# Reading a minibinder's interface with inorganic pyrophosphatase

Our target was an inorganic pyrophosphatase from Actinomycetes, an enzyme that splits pyrophosphate into phosphate. The site combined strands and loops, with a group of acidic side chains next to a stretch rich in arginine and proline.

The target sequence: MGDFFALLDALARGNDLVVDRPRGRPHPRIPEAVYPLDYGHLLGTRGGDGAEVDVFVGSARGLGVVGVLLTTDLAKGDVETKVLLDCTADEIAAARAFCADVLRIGGELVPRPPPSPASSPSPPPSGTR

The starting binder, 75 residues long: NKYNMIKNIKKIAEELKIYKKIGKEKGDKRLLEKVDNLEALIERAEKAIGDDEKYKSIYEDLEYLFNIAEKKVNQ

Structure prediction before any mutation:
Amino acid sequence: MGDFFALLDALARGNDLVVDRPRGRPHPRIPEAVYPLDYGHLLGTRGGDGAEVDVFVGSARGLGVVGVLLTTDLAKGDVETKVLLDCTADEIAAARAFCADVLRIGGELVPRPPPSPASSPSPPPSGTR
Amino acid sequence: NKYNMIKNIKKIAEELKIYKKIGKEKGDKRLLEKVDNLEALIERAEKAIGDDEKYKSIYEDLEYLFNIAEKKVNQ
Repeated sequence: MGDFFALLDALARGNDLVVDRPRGRPHPRIPEAVYPLDYGHLLGTRGGDGAEVDVFVGSARGLGVVGVLLTTDLAKGDVETKVLLDCTADEIAAARAFCADVLRIGGELVPRPPPSPASSPSPPPSGTR
Repeated sequence: NKYNMIKNIKKIAEELKIYKKIGKEKGDKRLLEKVDNLEALIERAEKAIGDDEKYKSIYEDLEYLFNIAEKKVNQ
């Protein structure tokens, strides 16, 4: 119940999203860097750098947090965690490639592991009310 | 028109001085980053002054991001 991804998913559900860069819009400082997904932050949250938690938002509404990307920006001297919310496998790959190849800030994927059998709820029996 | 966009960018630049002061006083790194991004867009618009389509595209980005920063400051 208290694992990192379950807590992160609850944080994402509990806080409003602000989309800073809609899909298809360029990075403000790197105009050739066009965002492949909506990118924004969760209001009221605080990451390790004191800023709001950053999120890439995919098209699979309701899927929840599926992983994070770990980035290192040498120019800023900055290490960040970017949440992957509602992302399909293709969207995860696109966000990773964007960070690594276009922004040049790495993009180490930490995927959310599949639930263990002990922590997965069983479906309810049919025929109850 | 472009004249009105140029006037509005000048107004935004003045307001960004206020937002920068607020960000520094509060230690709000995210607000300061938003200001940095907006200042970069203003510089890009100035460099694109002779290209009406590029200028308008940069202006639209600037307006979008400024609205977000304004809401953050006024929350």

Every structure and outcome here was computed, and no measurement of affinity backs any of them.

The minibinder met the target with its second and third helices. Each variant was made from the best design so far, which we will call the incumbent, and was compared with it. Mutations were carried forward only when a variant became the new incumbent.

## The proline-rich loop and the charges around it

We begin on the binder's second helix, with glutamate in place of Arg44. The predicted effect was strongly negative. Arginine had made a hydrogen bond to the backbone of target Pro28 and rested against target Pro31. Glutamate cannot donate such a bond, which may have mattered, but the variant could not be placed reliably on the target, so its contacts were unknown.

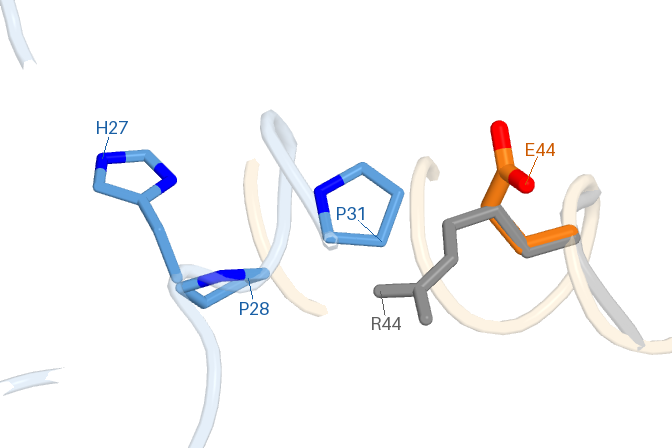
Glutamate in place of binder Arg44, laid onto the earlier design's pose near target His27, Pro28 and Pro31, with the old side chain gray, the new one orange and target residues blue. The close-ups each come from a single predicted structure, whose polar contacts are dashed; the description keeps to bonds found in a majority of the models.

On the third helix, glutamate in place of Asp61 was predicted to be very harmful. Aspartate had formed salt bridges with target Arg21 and Arg25, whereas the variant had no dependable binding arrangement. Since the charge was unchanged, the extra methylene probably positioned the carboxylate poorly.

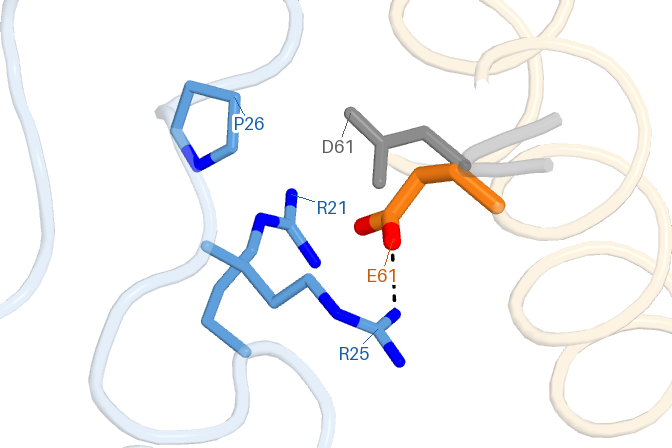
Glutamate in place of binder Asp61, with target Arg21, Arg25 and Pro26.

Lysine in place of Arg44 had a large negative predicted effect. How this variant sat on the target was uncertain, leaving nothing to compare with arginine's contacts to target Pro28 and Pro31. Positive charge alone was apparently not enough to reproduce what arginine did.

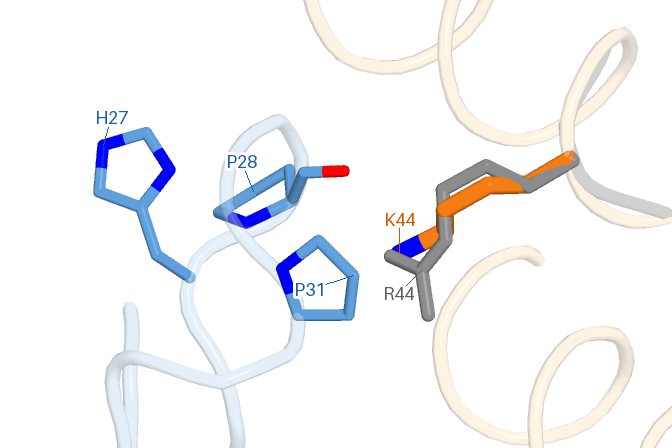
Lysine in place of binder Arg44, laid onto the earlier design's pose beside target His27, Pro28 and Pro31.

Near the end of the third helix, arginine in place of Lys72 was predicted to be helpful, and this variant became the incumbent. Both side chains formed a salt bridge with target Glu52, while elsewhere binder Asp61 lost its bridge to target Arg21. Arginine's broad guanidinium group may have met the carboxylate more favorably, though the contacts alone did not explain the gain.

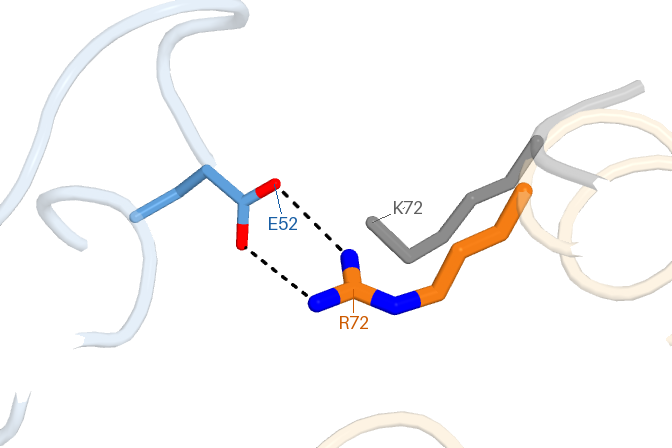
Arginine in place of binder Lys72, with target Glu52.

## The strands and their neighboring loops

Now consider isoleucine in place of Arg30, on the binder's second helix. The predicted effect was sharply negative. Arginine had bridged to target Asp54 and hydrogen-bonded to the backbone of target Glu52. No trustworthy placement emerged for the variant, but a short hydrocarbon side chain could have supplied neither interaction.

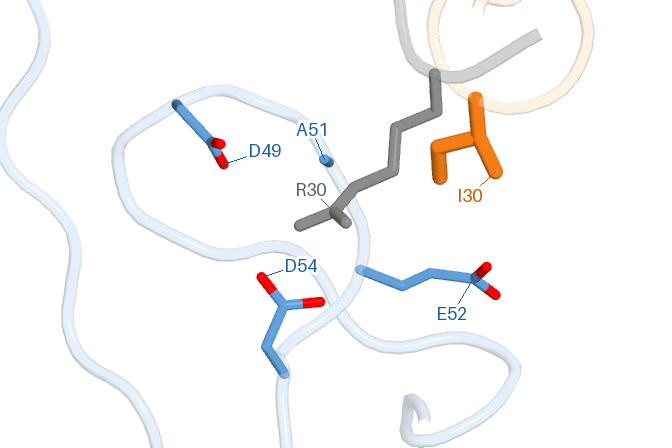
Isoleucine in place of binder Arg30, with target Asp49, Ala51, Glu52 and Asp54.

Phenylalanine in place of Arg30, together with arginine in place of Tyr64, was predicted to be very harmful. The phenylalanine lay against target His41 and Ala51, without the old polar bonds to Glu52 and Asp54. Tyrosine had hydrogen-bonded to the backbone of target Val19 and touched both Val19 and Pro22; its replacement merely leaned on target Asp20 and Pro22. Binder Ile68 also gained contact with target Asp20. Both mutations gave up polar bonds, and either could have been responsible.

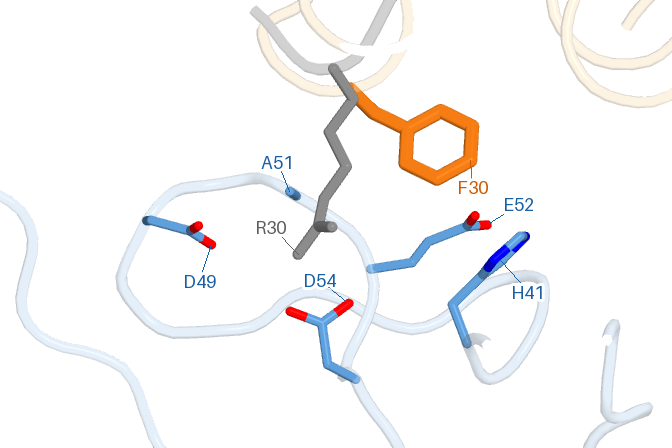
Phenylalanine in place of binder Arg30, with target His41, Asp49, Ala51, Glu52 and Asp54.

With valine in place of Asn37, on the second helix, the predicted effect was strongly negative. Valine preserved the contact with target Pro28 but lost asparagine's hydrogen bond to target Arg29. This suggested that the position needed to offer that arginine a polar partner.

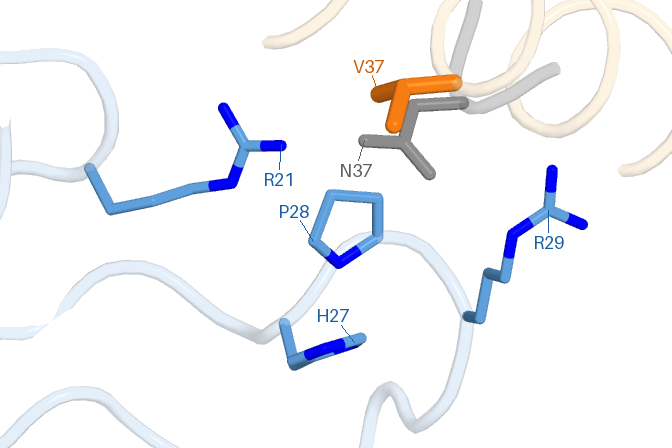
Valine in place of binder Asn37, among target Arg21, His27, Pro28 and Arg29.

Asparagine in place of Tyr64 was predicted to do considerable harm. The backbone hydrogen bond moved from target Val19 to Asp20, and the packing against target Val19 and Pro22 disappeared. A hydrogen bond by itself seemed a poor substitute for one that came with an aromatic ring.

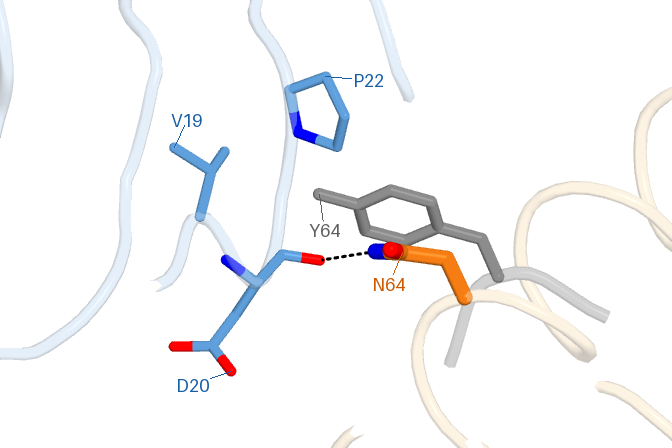
Asparagine in place of binder Tyr64, with target Val19, Asp20 and Pro22.

## Around target Arg25 and Arg29

For lysine in place of Glu33, on the second helix, the predicted effect was negative. Glutamate had formed a salt bridge with target Lys76. Lysine instead brought a positive charge close to both Lys76 and Arg29 of the target, so an attraction had probably become a repulsion.

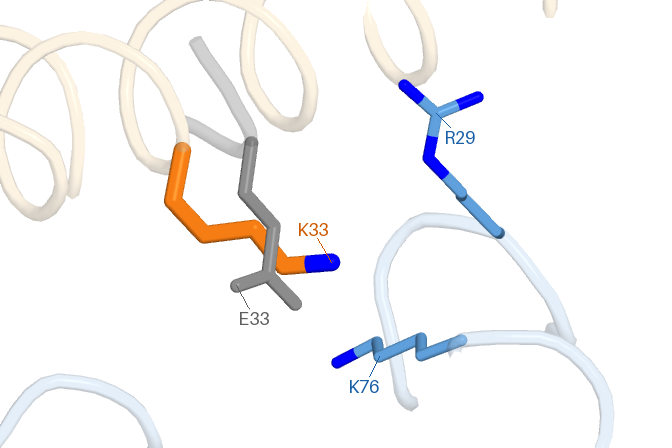
Lysine in place of binder Glu33, with target Arg29 and Lys76.

The next variant combined lysine in place of Arg44 with alanine in place of Ser57, and was predicted to be very harmful. Lysine hydrogen-bonded to the backbone of target His27, replacing arginine's contacts with Pro28 and Pro31. On the third helix, serine's hydrogen bonds to target Arg25 vanished, and alanine found no lasting partner. Binder Ala40 gained contact with target Pro28, and binder Asp61 recovered its bridge to target Arg21, evidently without compensating. Lysine had already fared badly alone, so alanine's share remained unclear.

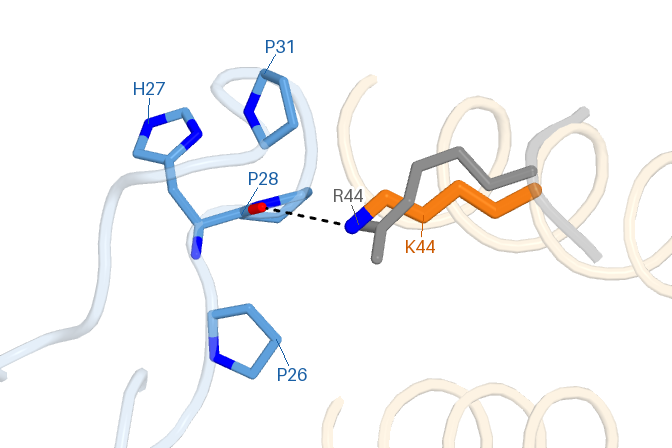
Lysine in place of binder Arg44, with target Pro26, His27, Pro28 and Pro31.

Glutamine in place of Asp61 had a negative predicted effect. The salt bridge to target Arg25 gave way to packing and a backbone hydrogen bond at target Pro26. Binder Leu65 picked up target Pro28, but binder Ser57 lost its hydrogen bonds to Arg25. Holding that arginine appeared to be worth more than the new proline contacts.

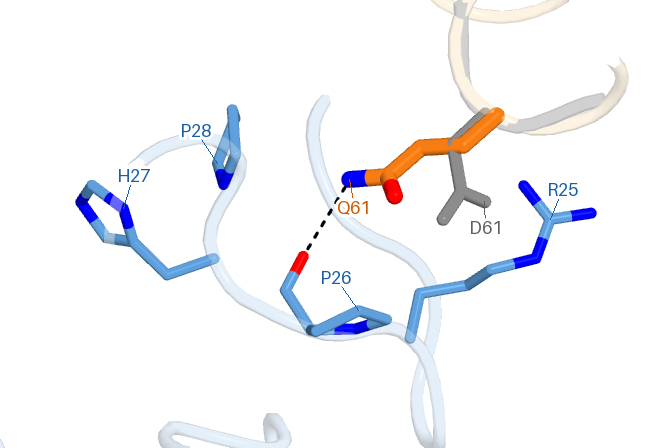
Glutamine in place of binder Asp61, alongside target Arg25, Pro26, His27 and Pro28.

Aspartate in place of Ser57, paired with tyrosine in place of Arg72, was predicted to be harmless but brought no real gain, so the incumbent stayed. Aspartate turned serine's hydrogen bonding with target Arg25 into a salt bridge. Tyrosine gave up the bridge to target Glu52 and made no consistent contact, while binder Lys34 lost its bridge to target Asp20. A gain and a loss may have cancelled.

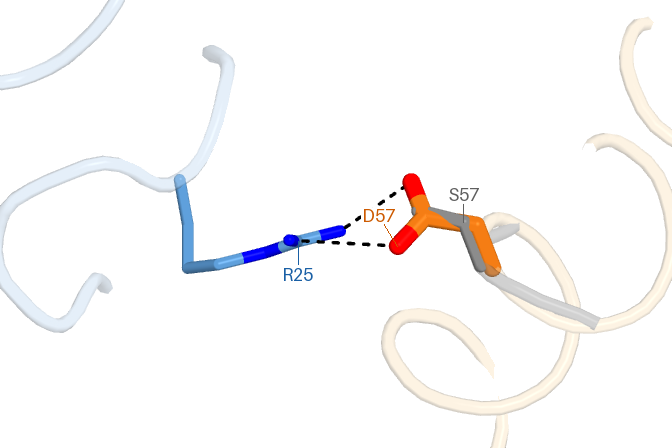
Aspartate in place of binder Ser57, with target Arg25.

When aspartate in place of Ser57 came with asparagine in place of Glu33, the predicted effect was positive, and both mutations joined Arg72 in a new incumbent. Aspartate again bridged to target Arg25. Asparagine exchanged glutamate's salt bridge to target Lys76 for a hydrogen bond to target Arg29. Both changes plausibly suited this basic loop, but neither was tested alone, so the credit belonged to the pair.

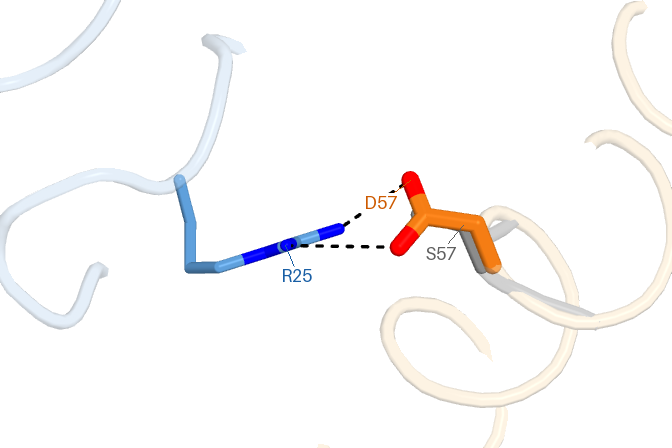
Target Arg25 beside aspartate in place of binder Ser57.

Aspartate in place of Asn37 was predicted to be very helpful, and this variant took over as incumbent. The contact with target Pro28 remained, while the hydrogen bond to Arg29 gave way to salt bridges with both Arg21 and Arg29 of the target. Aspartate is nearly the same size as asparagine, so it likely added a complementary charge with little disturbance to the fit.

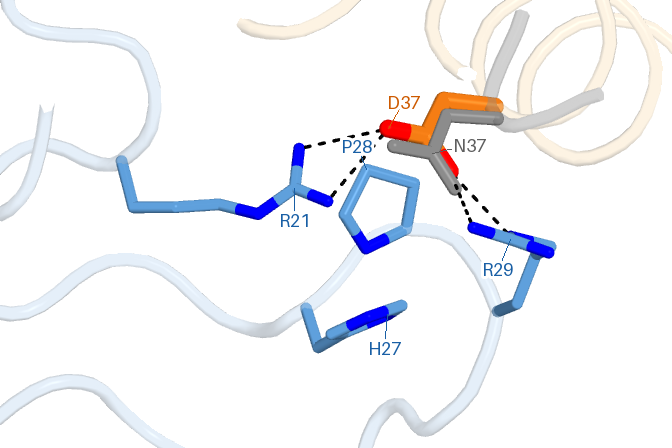
Aspartate in place of binder Asn37, among target Arg21, His27, Pro28 and Arg29.

## The acidic patch and target Pro28

For arginine in place of Lys34 together with leucine in place of Arg44, the predicted effect was roughly neutral, and neither was kept. The new arginine retained lysine's salt bridge to target Asp20 and added packing there, but sat near the like charge of target Arg21. Leucine only grazed target Pro28, losing the backbone hydrogen bond and the Pro31 contact. The contacts did not explain why losing Arg44 was tolerable here; the partner mutation, the improved incumbent or leucine itself might have been the reason.

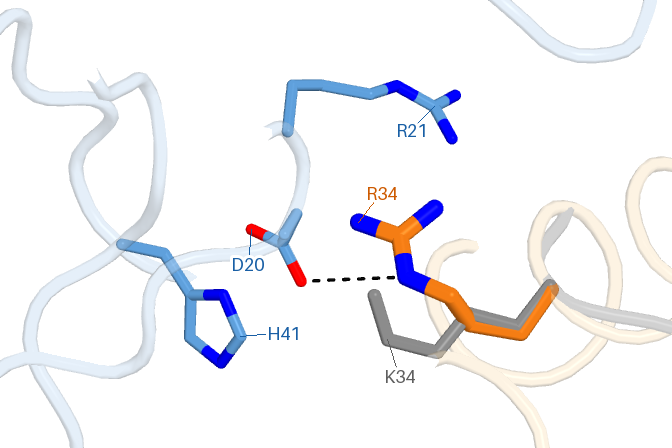
Arginine in place of binder Lys34, with target Asp20, Arg21 and His41.

Leucine in place of Arg72 was predicted to be harmful. Where arginine had formed a salt bridge with target Glu52, leucine scarcely reached it, and binder Arg30 also lost a bridge to target Asp20. As in the tyrosine variant, removing this charge coincided with a second loss on the acidic patch, which suggested that a positive side chain suited the position.

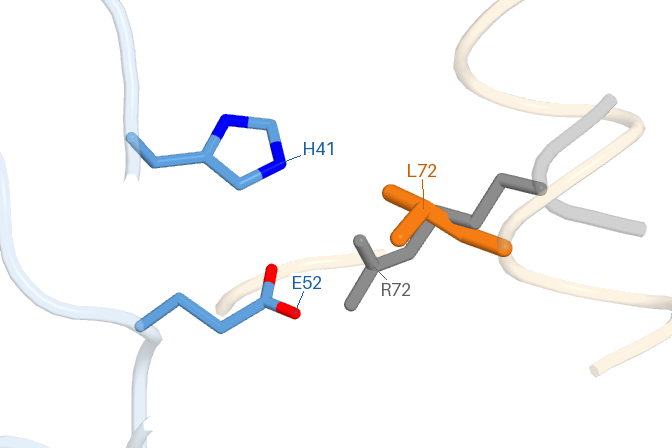
Leucine in place of binder Arg72, with target His41 and Glu52.

With serine in place of Asp37, the predicted effect was negative. Serine still touched target Pro28 and hydrogen-bonded to target Arg21, but the salt bridges to Arg21 and Arg29 were gone. Taken with valine and asparagine, this pointed to negative charge as aspartate's advantage.

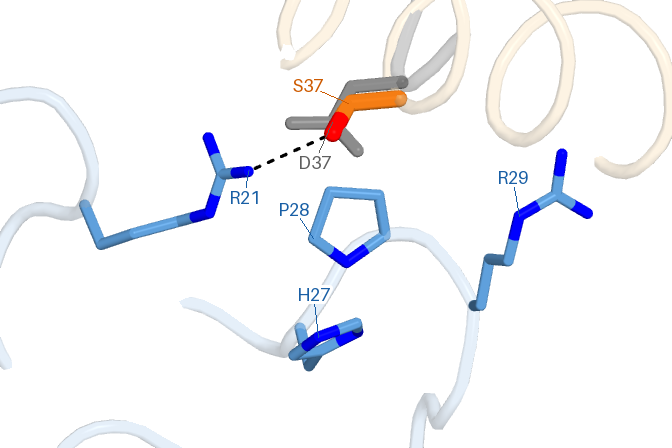
Serine in place of binder Asp37, among target Arg21, His27, Pro28 and Arg29.

One turn along the second helix, phenylalanine in place of Leu41 was predicted to be harmful. Both side chains rested on target Pro28. The variant even gained contacts: binder Ala40 touched Pro28, and binder Asp36 and Arg44 made backbone-mediated hydrogen bonds with target Arg29 and His27, respectively. These did not account for the decline, although the larger ring may have fitted the loop less comfortably.

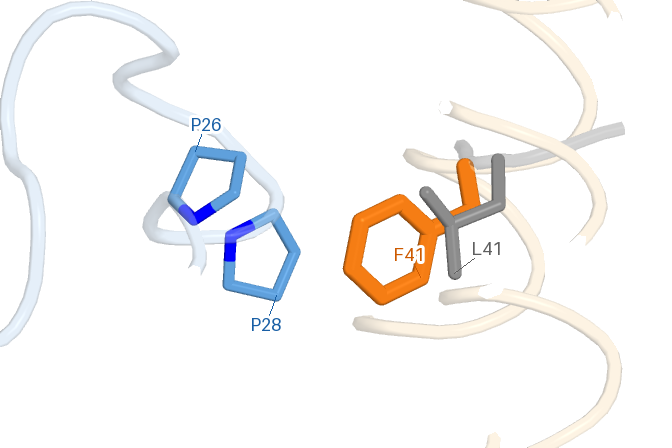
Phenylalanine in place of binder Leu41, with target Pro26 and Pro28.

## The interface as a whole

The best design overall carried asparagine in place of Glu33, aspartate in place of both Asn37 and Ser57, and arginine in place of Lys72. Relative to the start, their combined predicted effect was strongly positive, and the interface was modelled with confidence.

Its sequence: NKYNMIKNIKKIAEELKIYKKIGKEKGDKRLLNKVDDLEALIERAEKAIGDDEKYKDIYEDLEYLFNIAEKRVNQ

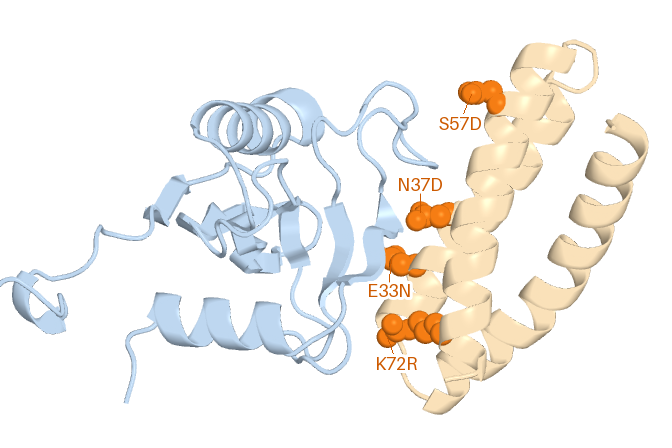
The whole final complex, with the target pale blue, the binder pale orange and the side chains that differ from the start as orange spheres.

So what did this target want from a binder? Opposite its arginines, the predictions favored short acidic side chains: binder Asp37 against target Arg21 and Arg29, and binder Asp57 and Asp61 against target Arg25. Single mutations supported positions 37 and 61, whereas Asp57 was tested only in pairs. Its companion, Asn33, showed no steady contact in the final model.

Opposite the target's acidic residues, the predictions favored long positive side chains. Binder Arg30 bridged to target Asp20, Glu52 and Asp54, supported by binder Lys34 at Asp20 and binder Arg72 at Glu52. They also favored binder Leu41 against target Pro28, and side chains that combined packing with a hydrogen bond to the target backbone: binder Tyr64 and Arg44, although the latter was once replaced without evident cost. Binder Ala40 and Ile68 touched target Arg29 and Val18, respectively, but were never varied.

The predictions argued against putting hydrophobic residues at binder positions 30 and 37, leucine at 72, lysine at 33 or 44, a longer side chain at 61, or phenylalanine at 41, and against removing the ring at 64. Matching charge was a useful guide, but side chains of equal charge could fare very differently, so their length and shape appeared to matter too.